Side-chain swaps in a minibinder against a DivIVA domain-containing protein

The target was a DivIVA domain-containing protein from Nonomuraea, possibly one domain of it.

Target sequence: MNRFPRVMGMRSGYDPVEVDALIGRIEATLGRGPRDIEQVTADDVRRATFRARRGGYQETAVDFALEAFVVALETRAKSPVRLAMAEPTGEMLREEWFETQAARVERVAFRPGRMGTGYNEDEVDAFLDRIVATLRGTTDYPVTAKDVREAKFSTVLLRPGYLIADVDSFLAGIADVLKQRA

Starting binder sequence: SDLSDEEKRALIYIMGREQREFFRRLLEEYLPDLDEDELDEDVDRYEDRFIAKAEEDLDRFMEYLEDMLRRSQ

Predicted structure:
Amino acid sequence: MNRFPRVMGMRSGYDPVEVDALIGRIEATLGRGPRDIEQVTADDVRRATFRARRGGYQETAVDFALEAFVVALETRAKSPVRLAMAEPTGEMLREEWFETQAARVERVAFRPGRMGTGYNEDEVDAFLDRIVATLRGTTDYPVTAKDVREAKFSTVLLRPGYLIADVDSFLAGIADVLKQRA
Amino acid sequence: SDLSDEEKRALIYIMGREQREFFRRLLEEYLPDLDEDELDEDVDRYEDRFIAKAEEDLDRFMEYLEDMLRRSQ
């Protein structure tokens, strides 16, 4: 799978393996990938260099995409989303903090997906109910961080469903909260 | 094609304006919690960076444009 156009013939471009690795780290930093991938800063991306490779990615296409990701990374560094997932404060009772997170899950709203590209709403809603019960301590069968990371939902064909990106981003944050409950 | 430097710069500004929508959608996908003012500020910053990058090497930018137009045909 090519993320960027390749140069033609014997021309040199950026090594696709190195570019794809950096893009994967950027995406993970922005919440679209495994949490165990080493994160990157905007400065890391600005300083990145790639080996030349025959038939590699067009340098200009990669360079413009990296400029976009630099802006996104700088914006995320200012984002309150990371503060919302912060560890409990020393003054907040543990149970009060978990109730705050449960209320967050109850009020979450996901944008609609496109036809055939959204998660089944009933499946997502049922899973969120289990998460709320877990955070409130009202279930004998708690959902773990592993369960959240491995959750799978069917997609719907004849209606929009929930936008997959919204659900996945939200659940990635909740996995971290559930680690603290365990 | 043999465009003057002035014509190349005009294309850069046109392309920069077109790139705003692409980047807005990228921010909405990756950072869905941004408010409209933050989103507009970042789109402006991206457009400025795009234009600055293109102006650093006009010939390289034109090669990229020609490849892009060829592929869209």

All structures and outcomes were computed rather than measured, with each effect drawn from a comparison of predicted interfaces.

With Tyr30Ala present, the starting binder's predicted hold on the target loosened. Tyr30, in the binder's first helix, had hydrogen-bonded to target Glu27 and rested against Leu30, Arg32 and Phe69. Alanine offered neither hydroxyl nor ring, which probably explained why the mutant could not be placed reliably. The starting design remained the parent sequence.

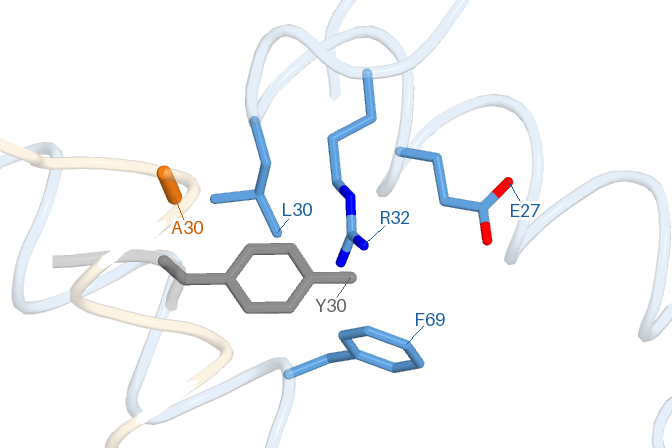
Tyr30Ala, with the old side chain gray, the new one orange, and target Glu27, Leu30, Arg32 and Phe69 blue. Throughout, dashed lines are the polar contacts of just the one model drawn; the discussion ignores those that don't recur across predictions.

Grafting Tyr46Ile onto the parent sequence greatly improved its predicted grip. This second-helix tyrosine had lain against target Glu67 and Ala68, whereas isoleucine met Ala68 and Val71. A compact, branched hydrocarbon plausibly suited that nonpolar patch better. The binder shifted, bringing its Arg45 against target Val71 and its Arg49 against target Glu67, while its Phe23 lost contact. The swap was kept.

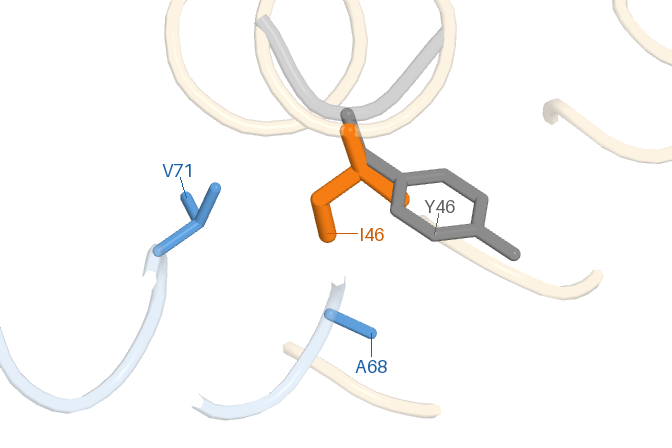
Tyr46Ile beside target Ala68 and Val71, with the old binder laid onto the new pose.

Of the parent sequence and the Tyr64Ile mutant, the better predicted binder was the parent, by far. Tyr64, in the third helix, had spanned target Gln58, Thr60, Ala61 and Phe64, but isoleucine reached only Thr60 and Phe64. Binder Arg60 and Arg71 also lost hydrogen bonds to the target. This surface seemed to need the reach of a ring.

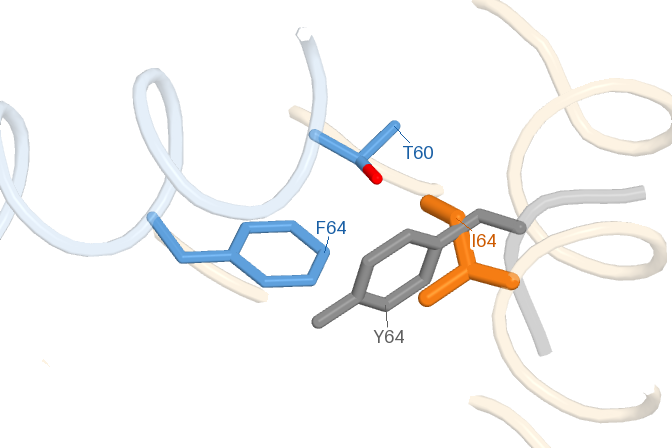
Tyr64Ile beside target Thr60 and Phe64, with the binders overlaid.

Predicted binding after Lys53Asn/Ser72Trp was reduced. Second-helix Lys53 had stretched along target Asp63, Phe64 and Glu67, forming a salt bridge with the last. The shorter, neutral asparagine only grazed the two acids. Near the binder's end, Ser72 had brushed target Thr117, and tryptophan found no lasting partner. The lost salt bridge was a plausible cause, though neither swap was tried alone.

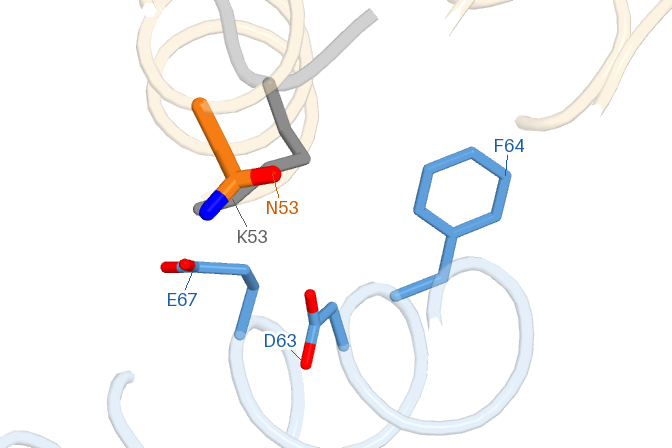
Lys53Asn beside target Asp63, Phe64 and Glu67.

When Arg60Tyr was present, the modelled hold weakened. Tyrosine at this third-helix position touched target Glu59 and hydrogen-bonded to Asp63 and the Thr60 backbone, but arginine's salt bridge to Asp63 was gone. Neutral contacts apparently could not replace a positive charge beside this acidic patch.

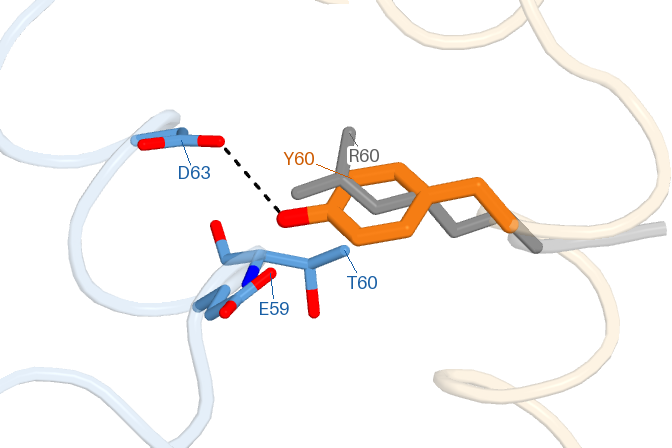
Arg60Tyr beside target Glu59, Thr60 and Asp63.

Adding Arg25Phe to the parent sequence left its predicted grip about the same. The first-helix arginine had leaned on target Ala109, while phenylalanine only skimmed Val108. Neither contact seemed to matter much, and the swap was not kept.

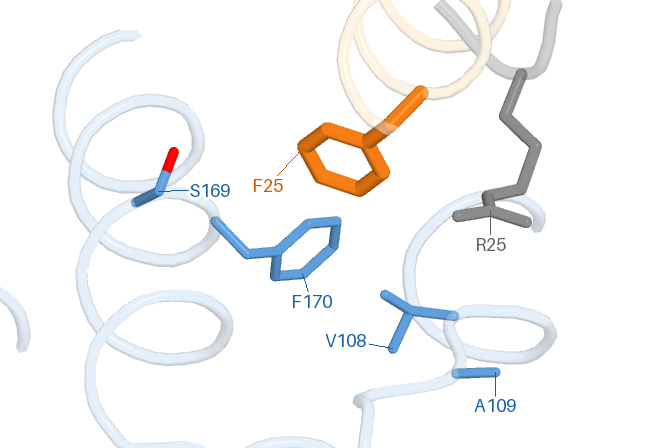
Arg25Phe with target Val108, Ala109, Ser169 and Phe170.

Between the parent sequence and the Glu29Tyr mutant, the better predicted binder was the mutant. First-helix Glu29 had formed salt bridges with target Arg32 and Arg104. Tyrosine gave these up but kept the backbone hydrogen bond to Arg32 and, in a shifted pose, lay against target Ala109, Phe110 and Arg111. The broader packing may have outweighed the lost charge pairs. This mutant became the parent sequence.

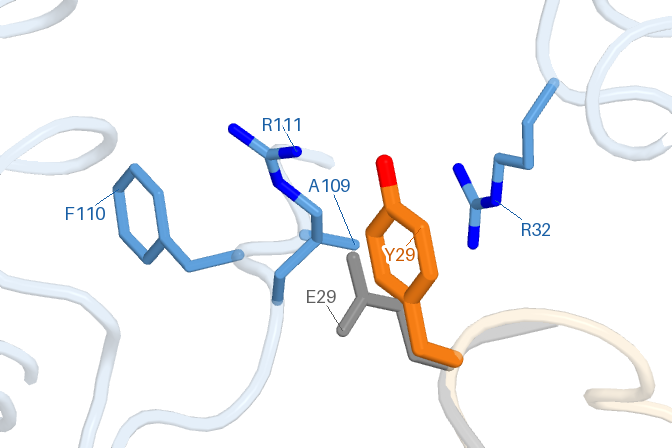
Glu29Tyr beside target Arg32, Ala109, Phe110 and Arg111, with the binders overlaid.

Computed binding after Ile46Tyr/Asp67Glu was sharply reduced, and no reliable pose emerged. The first swap removed the isoleucine that had fitted against target Ala68 and Val71. The second lengthened a third-helix acid that had only brushed target Pro5 and Gln58. The earlier result made position 46 the likelier cause, although Asp67Glu may have contributed.

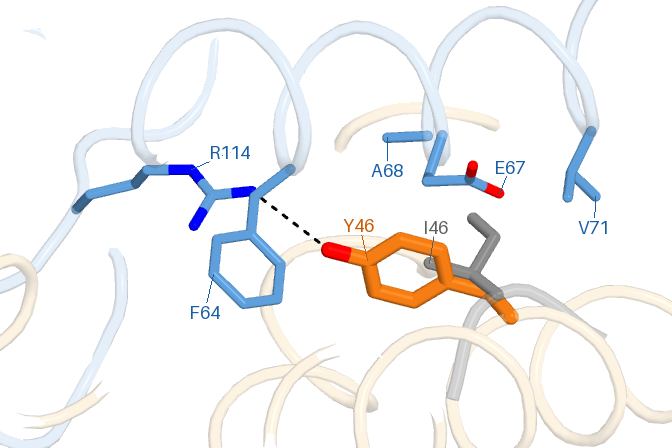
Ile46Tyr with target Phe64, Glu67, Ala68, Val71 and Arg114.

With Arg49Asn in place, the predicted hold loosened. Second-helix Arg49 had run along target Val70 and Val71 and paired with Glu67, despite the like charge of target Arg46 nearby. Asparagine merely touched Glu67, and binder Lys53 lost its own salt bridge to that residue. Both length and charge appeared useful here.

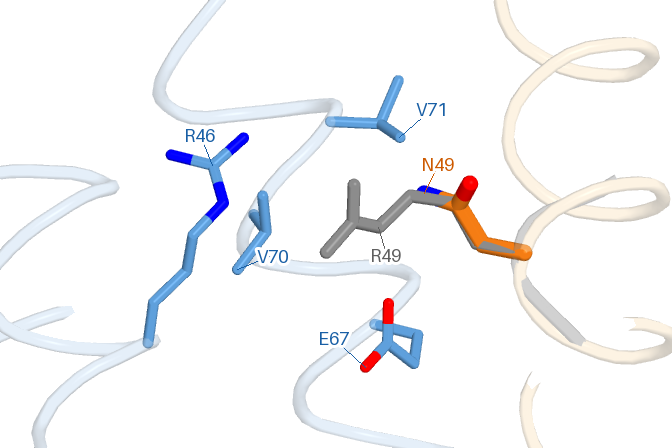
Arg49Asn beside target Arg46, Glu67, Val70 and Val71.

Grafting Phe22Pro/Phe23Trp onto the parent sequence improved its modelled grip, and both first-helix swaps were carried forward. Proline gave up the contacts of Phe22 with target Pro112 and Arg114, while tryptophan gained only a glancing touch on target Ala68. The pose shifted and other contacts fell away. These changes did not explain the gain, and neither swap could be credited alone.

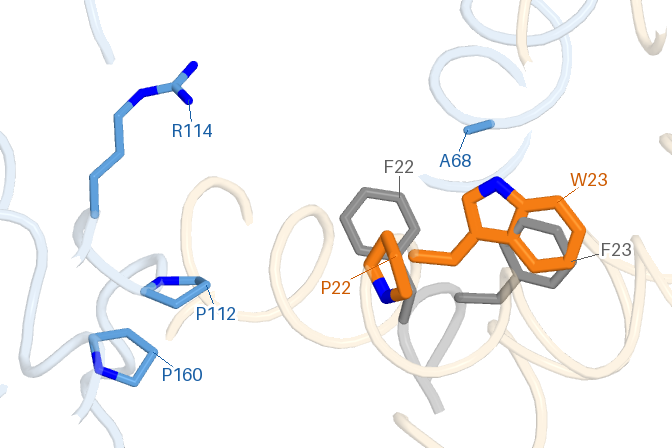
Phe22Pro/Phe23Trp with target Ala68, Pro112, Arg114 and Pro160.

Of the parent sequence and the Tyr29Trp/Tyr64Thr mutant, the parent was predicted to bind far better. In a shifted pose, Trp29 held on to target Arg32 and added Ala109 and Arg111. Thr64 hydrogen-bonded to target Thr60 but missed Ala61 and Phe64. Taken with Tyr64Ile, this suggested that losing the ring at position 64 was costly, although the tryptophan's effect was not isolated.

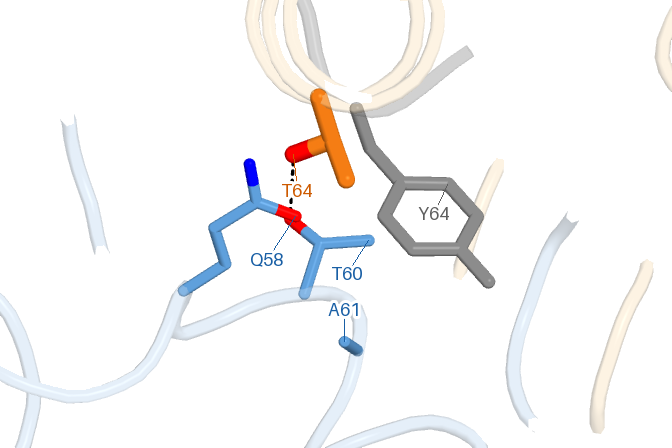
Tyr64Thr beside target Gln58, Thr60 and Ala61, with the binders overlaid.

Expected binding after Asp35Trp was greatly reduced, and the mutant's placement became uncertain. Asp35, in the loop after the binder's first helix, had made no lasting target contact, so contacts offered no explanation. A bulky ring may have disturbed the loop.

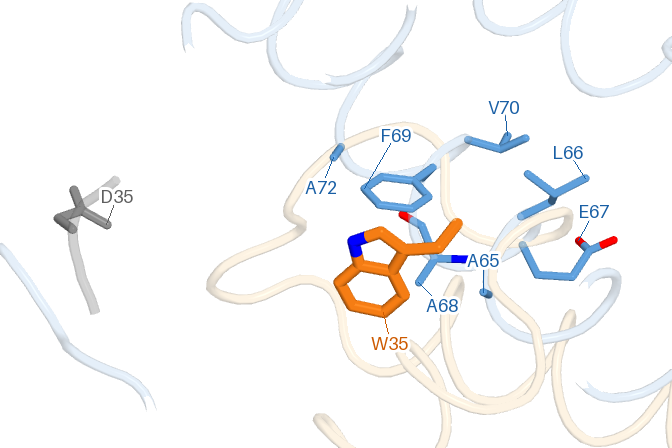
Asp35Trp laid onto the earlier pose, with target Ala65 through Val70 and Ala72.

Once Leu39Ser was present, the predicted hold loosened severely, again without a dependable pose. Second-helix Leu39 had no steady partner on the target either. Replacing it with a small polar residue perhaps weakened the binder's own core.

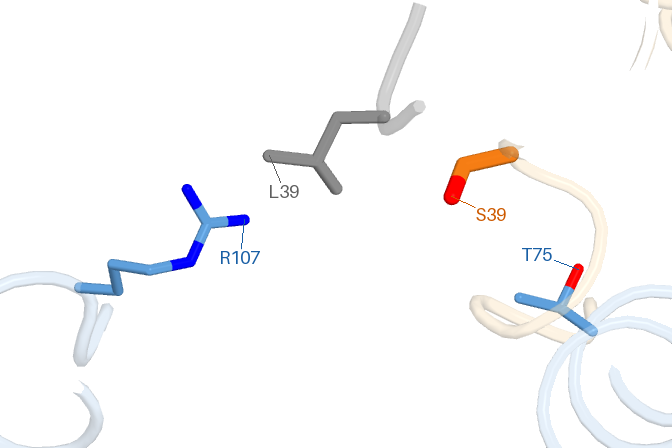
Leu39Ser laid onto the earlier pose, with target Thr75 and Arg107.

Introducing Asp42Val into the parent sequence weakened its predicted grip. The second-helix aspartate had touched target Val71 and hydrogen-bonded to Thr75. Valine kept only nonpolar contact with Thr75, and binder Leu27 parted from target Ala72. This spot seemed to favor a hydrogen-bond acceptor.

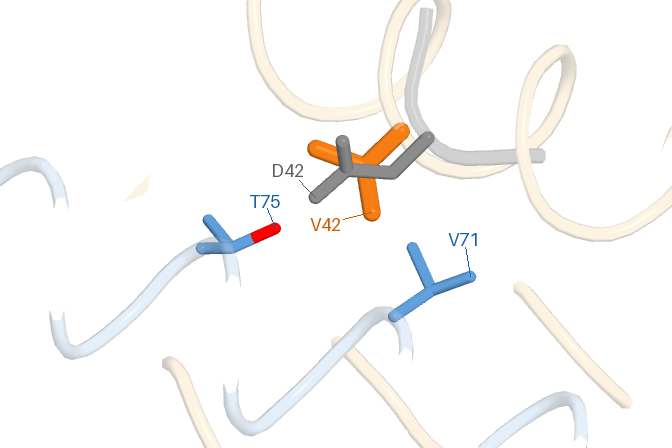
Asp42Val beside target Val71 and Thr75.

Between the parent sequence and the Tyr29Arg/Arg71Ala mutant, the better modelled binder was the parent. Arg29 lost tyrosine's contact with target Arg32, possibly through charge repulsion. In the third helix, Ala71 lost arginine's packing against target Pro5 and its hydrogen bond to the Arg6 backbone. Either loss could have been responsible.

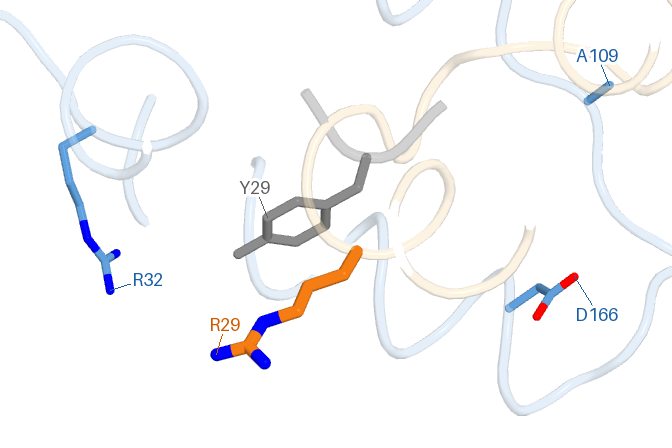
Tyr29Arg with target Arg32, Ala109 and Asp166.

The best design overall carried Phe22Pro/Phe23Trp/Glu29Tyr/Tyr46Ile. Its interface was confidently modelled, and it was predicted to bind far better than the start.

Final binder sequence: SDLSDEEKRALIYIMGREQREPWRRLLEYYLPDLDEDELDEDVDRIEDRFIAKAEEDLDRFMEYLEDMLRRSQ

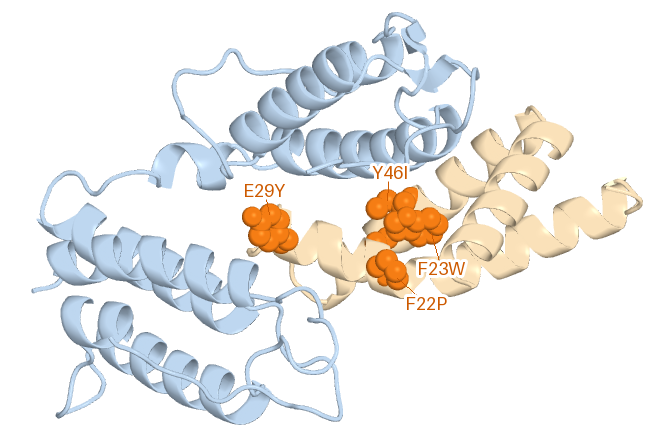
The final complex, with the target pale blue, the binder pale orange, and side chains that differ from the start as orange spheres.

The predictions favored a binder that covered the target's helical surface from Thr60 to Thr75 with well-fitted side chains: compact Ile46 against target Ala68 and Val71, and aromatic Tyr64 across target Thr60, Ala61 and Phe64. They also favored tyrosines at binder positions 29 and 30, beside target Arg32, and the Pro22/Trp23 pair, for unclear reasons. Around these, they preferred long, positive side chains at binder positions 49, 60 and probably 53, facing target Asp63 and Glu67, and a hydrogen-bond acceptor at position 42 for target Thr75. They disfavored shrinking binder Tyr30 or Tyr64, placing tyrosine at 46, or neutralizing those positive charges. Tryptophan at 35 and serine at 39 were also best avoided, even though the residues they replaced made no steady contact with the target.